# Shaping an antibody against an HxlR-type protein

How can a binder grip a surface where opposite charges sit side by side, next to a bulky tryptophan? That is the problem posed by this largely helical site on a bacterial HTH hxlR-type domain-containing protein. All structures and binding effects described here are inferred by computation, not observed in experiments.

Target: MSTRSAKAGPNPYKDGINAAIDLFHRRWTMRILWELRSGPVNFRALQTACAEVSSSVLNVRLAELREARLVEHASGEGYSLTRWGQELLAAMEPLVLWAGRWQKSQRKP

Starting antibody Fv: VH: QVQLQQWGAGLLKPSETLSLTCAVYGGSLRGYGWSWIRQPPGKGLEWIGEILNLLIINYNPSLKSRVTMSVDTSKNQFSLKVSSVTAADTAVYFCARYNLRIFAMDVWGKGTTVTVSS VL: QSVLTQPPSASGTPGQRVSISCSGSSSDFADEFVWWYQQLPGTAPKLLIFGNDQRPSGVPDRFSGSKSGTSASLAISGLRSEDEADYYCAAALSRLPAIVFGTGTKVTVL

This is the structural model for those sequences.
């Protein structure tokens, strides 16, 4: 990861946030990150936690998260968050809380 | 602005449990990482573990079996316990804040000297 | 166990430049940011450099950092007697996951 460019245009973080959005909007991506928050989880346990998602879909999501260095796999232990994945989960919490408040404000009591 | 104050028992016998507490003033526990680091006399810094955003706990693998960290949000404090201490656990223990925006520990406590008698 | 290796000592005369290396494993450290601490005797570490080469407010510009692949460096230009201290690199190694400190370098001003 390089330092910010002095001439990166109007939004100097555009590439990073777009890459993050590309990951987040895919079904199961956020759920997988959340389910890994407390330590390693094997494939079947993760599949169950994700409403019995198909093996094909889960494999693709895990491959994407591993390629992004947010998740890793260790034989005998299963899937876990990297430190980058852990920091991502922490960084998203204000957004999650804001979204909950925002959604409630759009619904009548 | 943010300041860390730490305390705990400084003299222990072998096999006892080390217990330290760090209080955070001028800021919230949420949104940061909170770490413990130790430094044996005349030696380097050793990271013990952290609590990230009150959500995720990581421990140094070499200490993992003996270490427990916890947080008390009502008191704005976080704590360390190290069980079954030996003379090798003699060190100055620091608490520190990990700042997720700069990817570094940027605020440190002043340290607590812990001696485990032989 | 530390995976970040530093020379145990470095020295220079006032006004000279001193560089301190920090080397890590090729796969994990290469992709991580490094940060640096100065520790004066009897005190807590003070953050000198974060994000490989960024200085916090209040750190003199004679302190500079760099990183290329598995090797990082802290440079102190215009060496002064108050720079005599221990210096540590650090990184968050994502695959462990853990924060690790370098082995430490004692800088002596001759």
């Amino acid at each position: 990861m390089s330092t910010r460019s002095a001439k990166a245009g109007p939004n100097p973080y555009k590439d990073g946030i777009n890459a993050a959005i590309d990951l987040f909007h895919r079904r199961w991506t956020m759920r997988i990150l959340w389910e890994l928050r407390s330590g390693p989880v094997n494939f079947r346990a993760l599949q169950t936690a994700c409403a019995e998602v198909s093996s094909s879909v889960l494999n693709v999501r895990l491959a994407e998260l591993r390629e992004a260095r947010l998740v890793e796999h260790a034989s005998g232990e299963g899937y876990s968050l990297t430190r980058w994945g852990q920091e991502l989960l922490a960084a998203m919490e204000p957004l999650v809380l804001w979204a909950g408040r925002w959604q409630k404000s759009q619904r009548k009591p | 602005q943010v300041q860390l104050q730490q305390w705990g028992a400084g003299l222990l016998k072998p096999s006892e449990t080390l217990s330290l507490t760090c209080a955070v003033y001028g800021g919230s526990l949420r949104g940061y990482g909170w770490s413990w680091i130790r430094q044996p006399p005349g030696k380097g810094l050793e990271w013990i573990g952290e609590i990230l955003n009150l959500l995720i706990i990581n421990y140094n693998p070499s200490l993992k079996s003996r270490v427990t960290m916890s947080v008390d949000t009502s008191k704005n404090q976080f704590s360390l316990k190290v069980s079954s201490v030996t003379a090798a656990d003699t060190a100055v223990y620091f608490c520190a804040r990990y700042n997720l925006r700069i990817f570094a520990m940027d605020v440190w406590g002043k340290g607590t000297t812990v001696t485990v008698s032989s | 166990q530390s995976v970040l290796t530093q020379p145990p000592s470095a020295s220079g005369t006032p006004g000279q430049r001193v560089s301190i290396s920090c080397s890590g494993s090729s796969s994990d450290f290469a992709d991580e940011f490094v940060w640096w601490y100065q520790q004066l005797p009897g005190t807590a570490p003070k953050l000198l450099i974060f994000g490989n080469d960024q200085r916090p407010s209040g750190v003199p510009d004679r302190f500079s950092g760099s990183k290329s692949g598995t090797s990082a460096s802290l440079a102190i230009s215009g060496l002064r007697s108050e720079d005599e201290a221990d210096y540590y690199c650090a990184a968050a190694l994502s695959r462990l996951p853990a924060i690790v400190f370098g082995t430490g370098t004692k800088v002596t001003v001759l």

Binder residues carry H: for the heavy chain or L: for the light chain, and target residues have no prefix. Numbering is sequential along each chain. Each step is compared with the parent sequence, the best design so far.

## Step 1: H:Y98→K

What happens when lysine replaces this CDR-H3 tyrosine?

The modelled interface deteriorates, so tyrosine stays. It lies against R83 and E87 and hydrogen-bonds to E87. The variant cannot be placed reliably, but losing the ring and bringing positive charge near R83 are plausible costs.

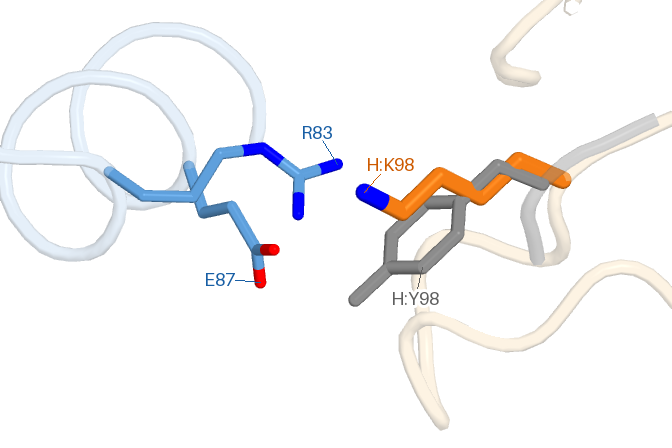
H:Y98→K is overlaid on the parent's pose near R83 and E87, with the old side chain gray, the new one orange and target residues blue. Only one of the repeated predictions is pictured each time, with dashes for its possible hydrogen bonds; the text goes by what most predictions agree on, which may be fewer bonds.

## Step 2: H:L55→Q and H:I56→H

How does CDR-H2 fare with two polar residues in place of hydrophobic ones?

The modelled interface improves, and both mutations are kept. H:L55 rested against W34 and L89, whereas glutamine only grazes L89, A90 and E93. Histidine preserves isoleucine's contact with Q86 and adds a hydrogen bond to the R37 backbone. That bond may help, though neither mutation is tested alone.

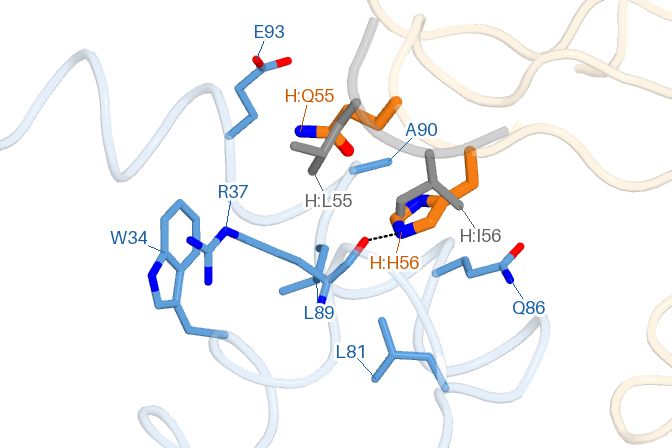
H:L55→Q and H:I56→H are shown with W34, R37, Q86, L89, A90 and E93.

## Step 3: L:P97→L

What does leucine do in place of this CDR-L3 proline?

It improves the modelled interface and joins the parent sequence. Proline touched R83, while leucine reaches both T82 and R83. Its longer nonpolar side chain probably covers this patch more fully.

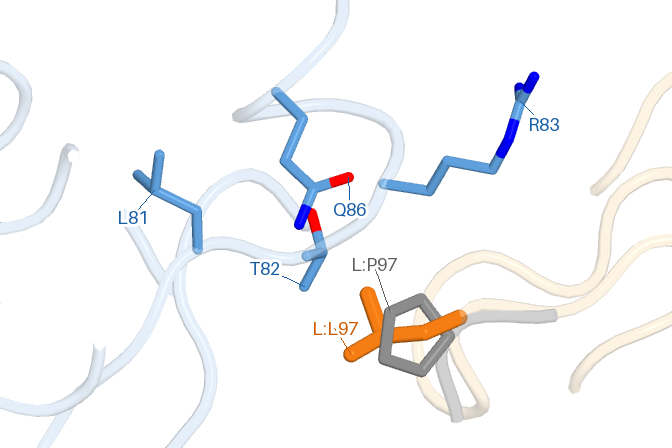
L:P97→L appears beside L81, T82, R83 and Q86.

## Step 4: H:L52→V and L:A92→R

What follows from a smaller residue in CDR-H2 and a larger, charged one in CDR-L3?

The modelled interface deteriorates sharply, and both are discarded. In the parent sequence, H:L52 contacts Q86 and E87, and L:A92 sits against R83. No dependable structure emerges for the variant. Arginine might crowd and repel R83, and valine might fall short of its partners.

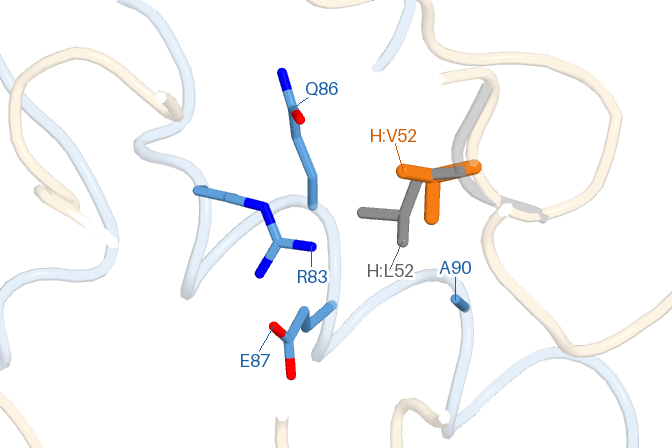
H:L52→V is overlaid on the parent's pose near R83, Q86, E87 and A90.

## Step 5: L:L97→D

How does aspartate compare with leucine in CDR-L3?

It brings a large deterioration in the modelled interface, so leucine remains. Aspartate still touches T82 and hydrogen-bonds to the R83 backbone, but it gives up packing against R83 and approaches the negatively charged E72. Repulsion probably outweighs the new bond.

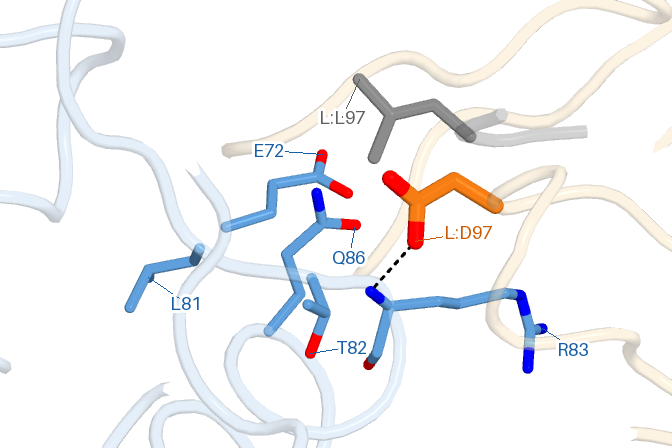
L:L97→D is drawn with E72, L81, T82, R83 and Q86.

## Step 6: L:D31→Y

What comes of exchanging a CDR-L1 acid for an aromatic ring?

The modelled interface improves, and tyrosine is carried forward. Both residues lie against R69, although aspartate's backbone hydrogen bond to it is lost. Meanwhile, R69 switches its salt bridge from L:E32 to L:D28. The benefit may come from this rearrangement or from the broad face that the ring offers arginine.

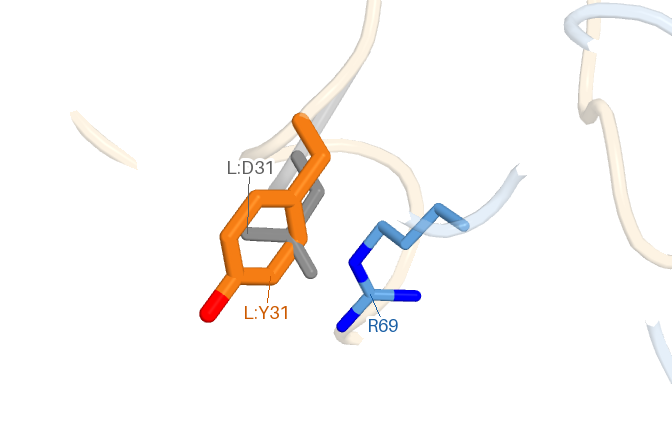
L:D31→Y is shown next to R69.

## Step 7: L:Y31→E and L:F33→I

What if glutamate and isoleucine replace two CDR-L1 rings?

The modelled interface deteriorates, and the rings are retained. Glutamate touches R69 and restores the backbone hydrogen bond, while the salt bridge returns from L:D28 to L:E32. Isoleucine, like phenylalanine, contacts W84. Flat rings may fit these partners better, but the two effects cannot be separated.

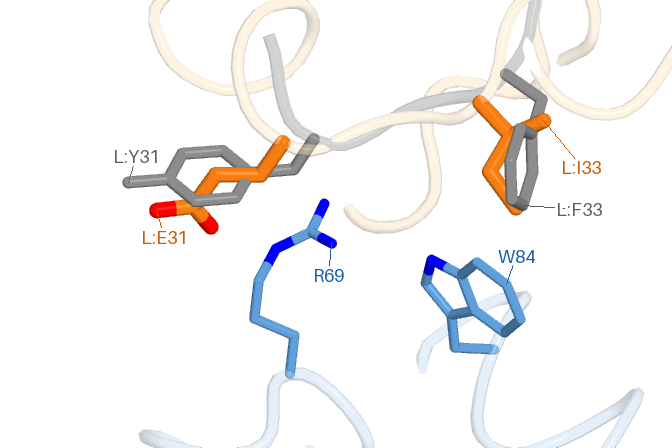
L:Y31→E and L:F33→I appear with R69 and W84.

## Step 8: L:E32→I and L:L97→G

How do isoleucine in CDR-L1 and glycine in CDR-L3 affect the design?

Together they make the modelled interface deteriorate greatly, and neither is kept. Isoleucine cannot reproduce glutamate's hydrogen bond to W84 and finds no lasting partner. Glycine bonds to R83 through its backbone but loses leucine's packing against T82 and R83. L:S94 also loses its bond to the W84 backbone. Any of these losses could contribute.

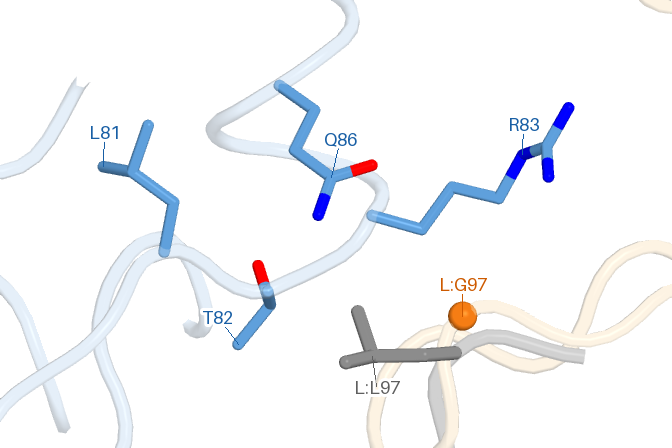
L:L97→G is pictured with L81, T82, R83 and Q86.

## Step 9: H:F103→S and L:G51→L

What results from shrinking a CDR-H3 residue while enlarging one in CDR-L2?

The modelled interface improves, and both enter the parent sequence. Phenylalanine leaned on W84 and E87, whereas serine merely brushes W84. Neither glycine nor leucine at L:51 has a persistent target contact. The contacts do not explain this gain.

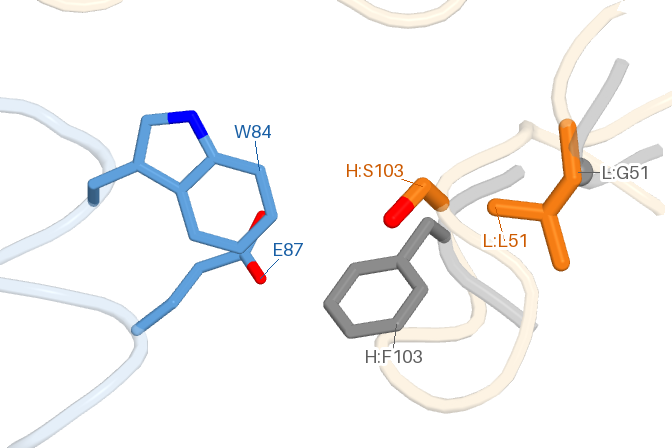
H:F103→S and L:G51→L are shown with W84 and E87.

## Step 10: L:F33→Y

Does adding a hydroxyl to this CDR-L1 ring matter?

The modelled interface is essentially unchanged, so phenylalanine stays. Either ring rests against W84, and the hydroxyl gains no hydrogen bond to the target.

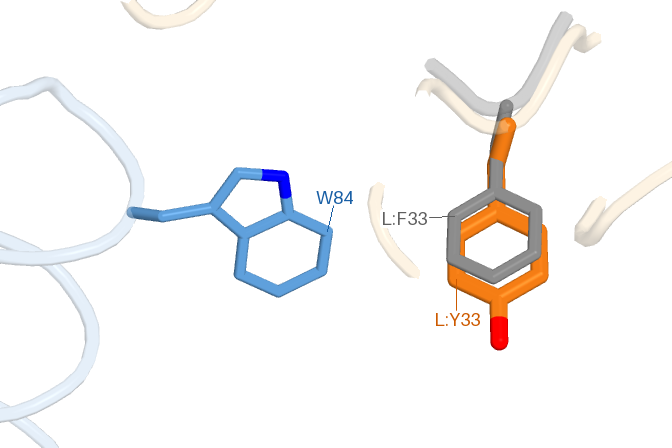
L:F33→Y is drawn beside W84.

## Step 11: H:N58→D

What is the effect of turning a CDR-H2 amide into an acid?

The modelled interface deteriorates severely, and asparagine is retained. H:N58 hydrogen-bonds to Q86. Aspartate has a similar shape, but its side chain cannot donate a hydrogen bond and adds a charge. Either could matter, though the variant's placement is too uncertain to tell.

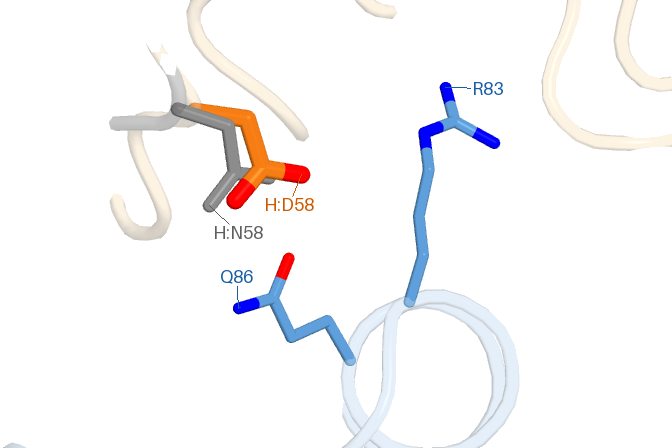
H:N58→D is overlaid on the parent's pose near R83 and Q86.

## Step 12: L:L93→M

How does methionine fare at this CDR-L3 position?

The modelled interface holds roughly steady, and the parent sequence stands. Neither side chain engages the target consistently, which probably explains the tolerance.

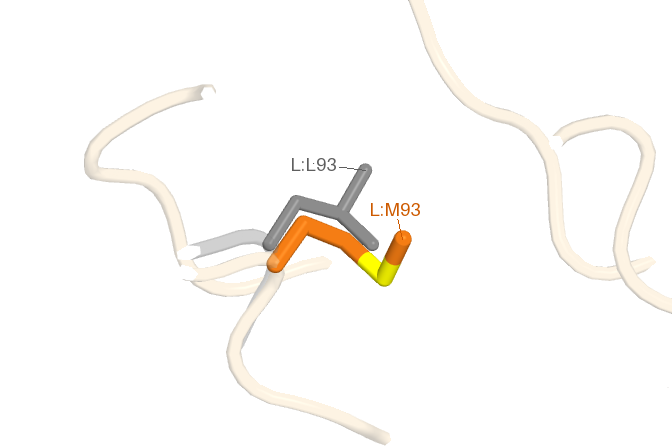
L:L93→M is shown with no target residue near enough to draw.

## Step 13: H:N53→L and H:H56→Q

What changes when CDR-H2 takes leucine and glutamine here?

The modelled interface deteriorates, so the pair is dropped. Glutamine preserves histidine's contacts with R37 and Q86. Leucine keeps the A90 contact and adds E87, but loses asparagine's hydrogen bond to E93. Although H:Q55 now bonds to E93, H:R30 loses its salt bridge there. Poorer pairing with E93 is a plausible cause, but neither mutation is isolated.

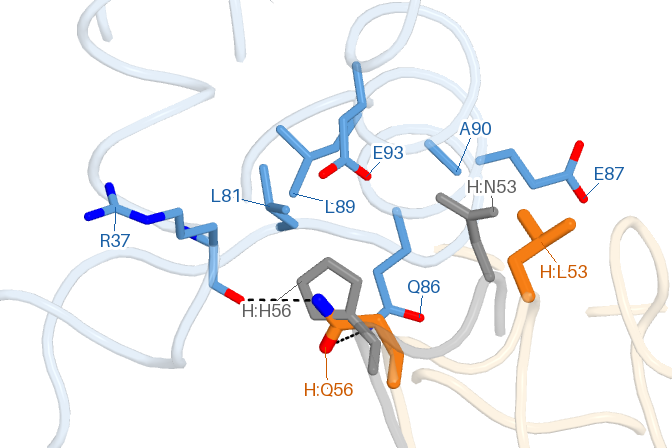
H:N53→L and H:H56→Q appear with R37, Q86, E87, A90 and E93.

## Step 14: H:Q55→L and H:H56→I

What happens when these CDR-H2 positions regain their starting residues?

Reverting makes the modelled interface deteriorate, and the polar pair stays. Glutamine's light touches give way to a leucine with no stable contact. Isoleucine still meets Q86 but lacks the bond to the R37 backbone, consistent with step 2.

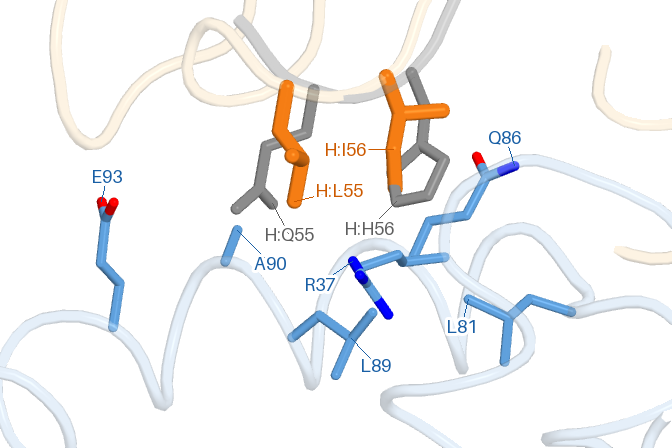
H:Q55→L and H:H56→I are drawn with R37, Q86, L89, A90 and E93.

## Step 15: H:Y98→R

How does arginine compare with tyrosine in CDR-H3?

The modelled interface deteriorates steeply, leaving tyrosine in place. By now, tyrosine packs against and hydrogen-bonds to both R83 and E87. Arginine forms a salt bridge with E87 but puts positive charge close to R83. As with lysine, a cation seems poorly suited to this mixed pair.

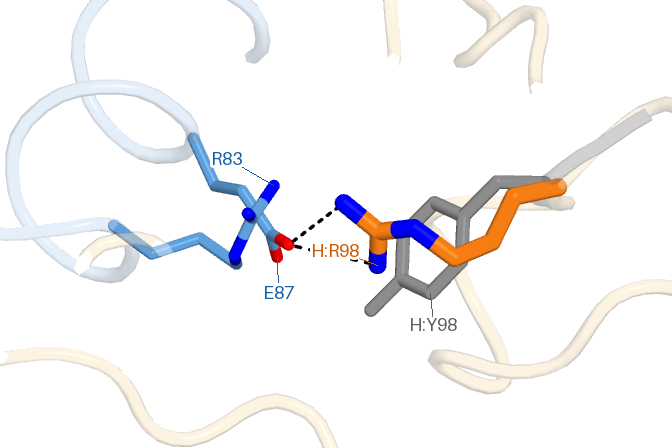
H:Y98→R is shown near R83 and E87, with the parent overlaid on the variant's pose.

## The resulting design

The best design is the one from step 9, with a modelled interface greatly improved over the start. It carries H:L55→Q, H:I56→H, H:F103→S, L:D31→Y, L:G51→L and L:P97→L.

Final sequence: VH: QVQLQQWGAGLLKPSETLSLTCAVYGGSLRGYGWSWIRQPPGKGLEWIGEILNLQHINYNPSLKSRVTMSVDTSKNQFSLKVSSVTAADTAVYFCARYNLRISAMDVWGKGTTVTVSS VL: QSVLTQPPSASGTPGQRVSISCSGSSSDFAYEFVWWYQQLPGTAPKLLIFLNDQRPSGVPDRFSGSKSGTSASLAISGLRSEDEADYYCAAALSRLLAIVFGTGTKVTVL

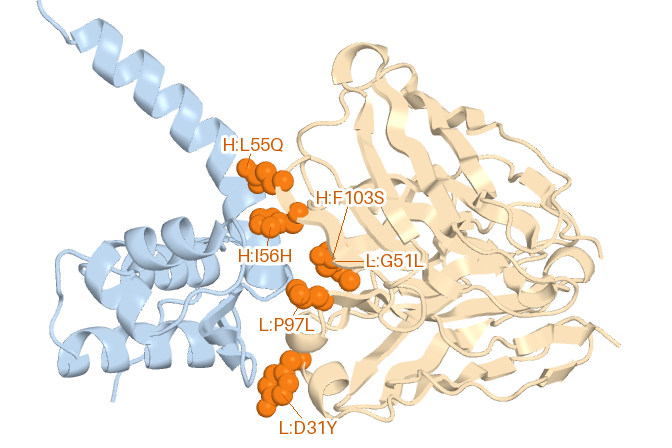
The final complex has the target in pale blue, the binder in pale orange and the side chains that differ from the start as orange spheres.

## What this target wants

Around R83, the predictions favor uncharged side chains at the tested positions: tyrosine at H:98 spanning R83 and E87, leucine at L:97 covering T82 and R83, and possibly a small residue at L:92. H:E50 supplies a salt bridge to R83 and L:S94 hydrogen-bonds along T82 to W84, though neither is varied.

In CDR-H2, they favor hydrogen bonding, with asparagine at H:58 for Q86. Paired mutations also suggest asparagine at H:53 for E93, and glutamine at H:55 alongside histidine at H:56, which reaches the R37 backbone. In CDR-L1, they favor tyrosine at L:31 against R69 and, less certainly, glutamate at L:32 and either phenylalanine or tyrosine at L:33 for W84.

The predictions disfavor positive charge at H:98 and negative charge at L:97 or H:58. On this mixed surface, a new charge appears to need compatibility with all its neighbors, beyond finding one attractive partner.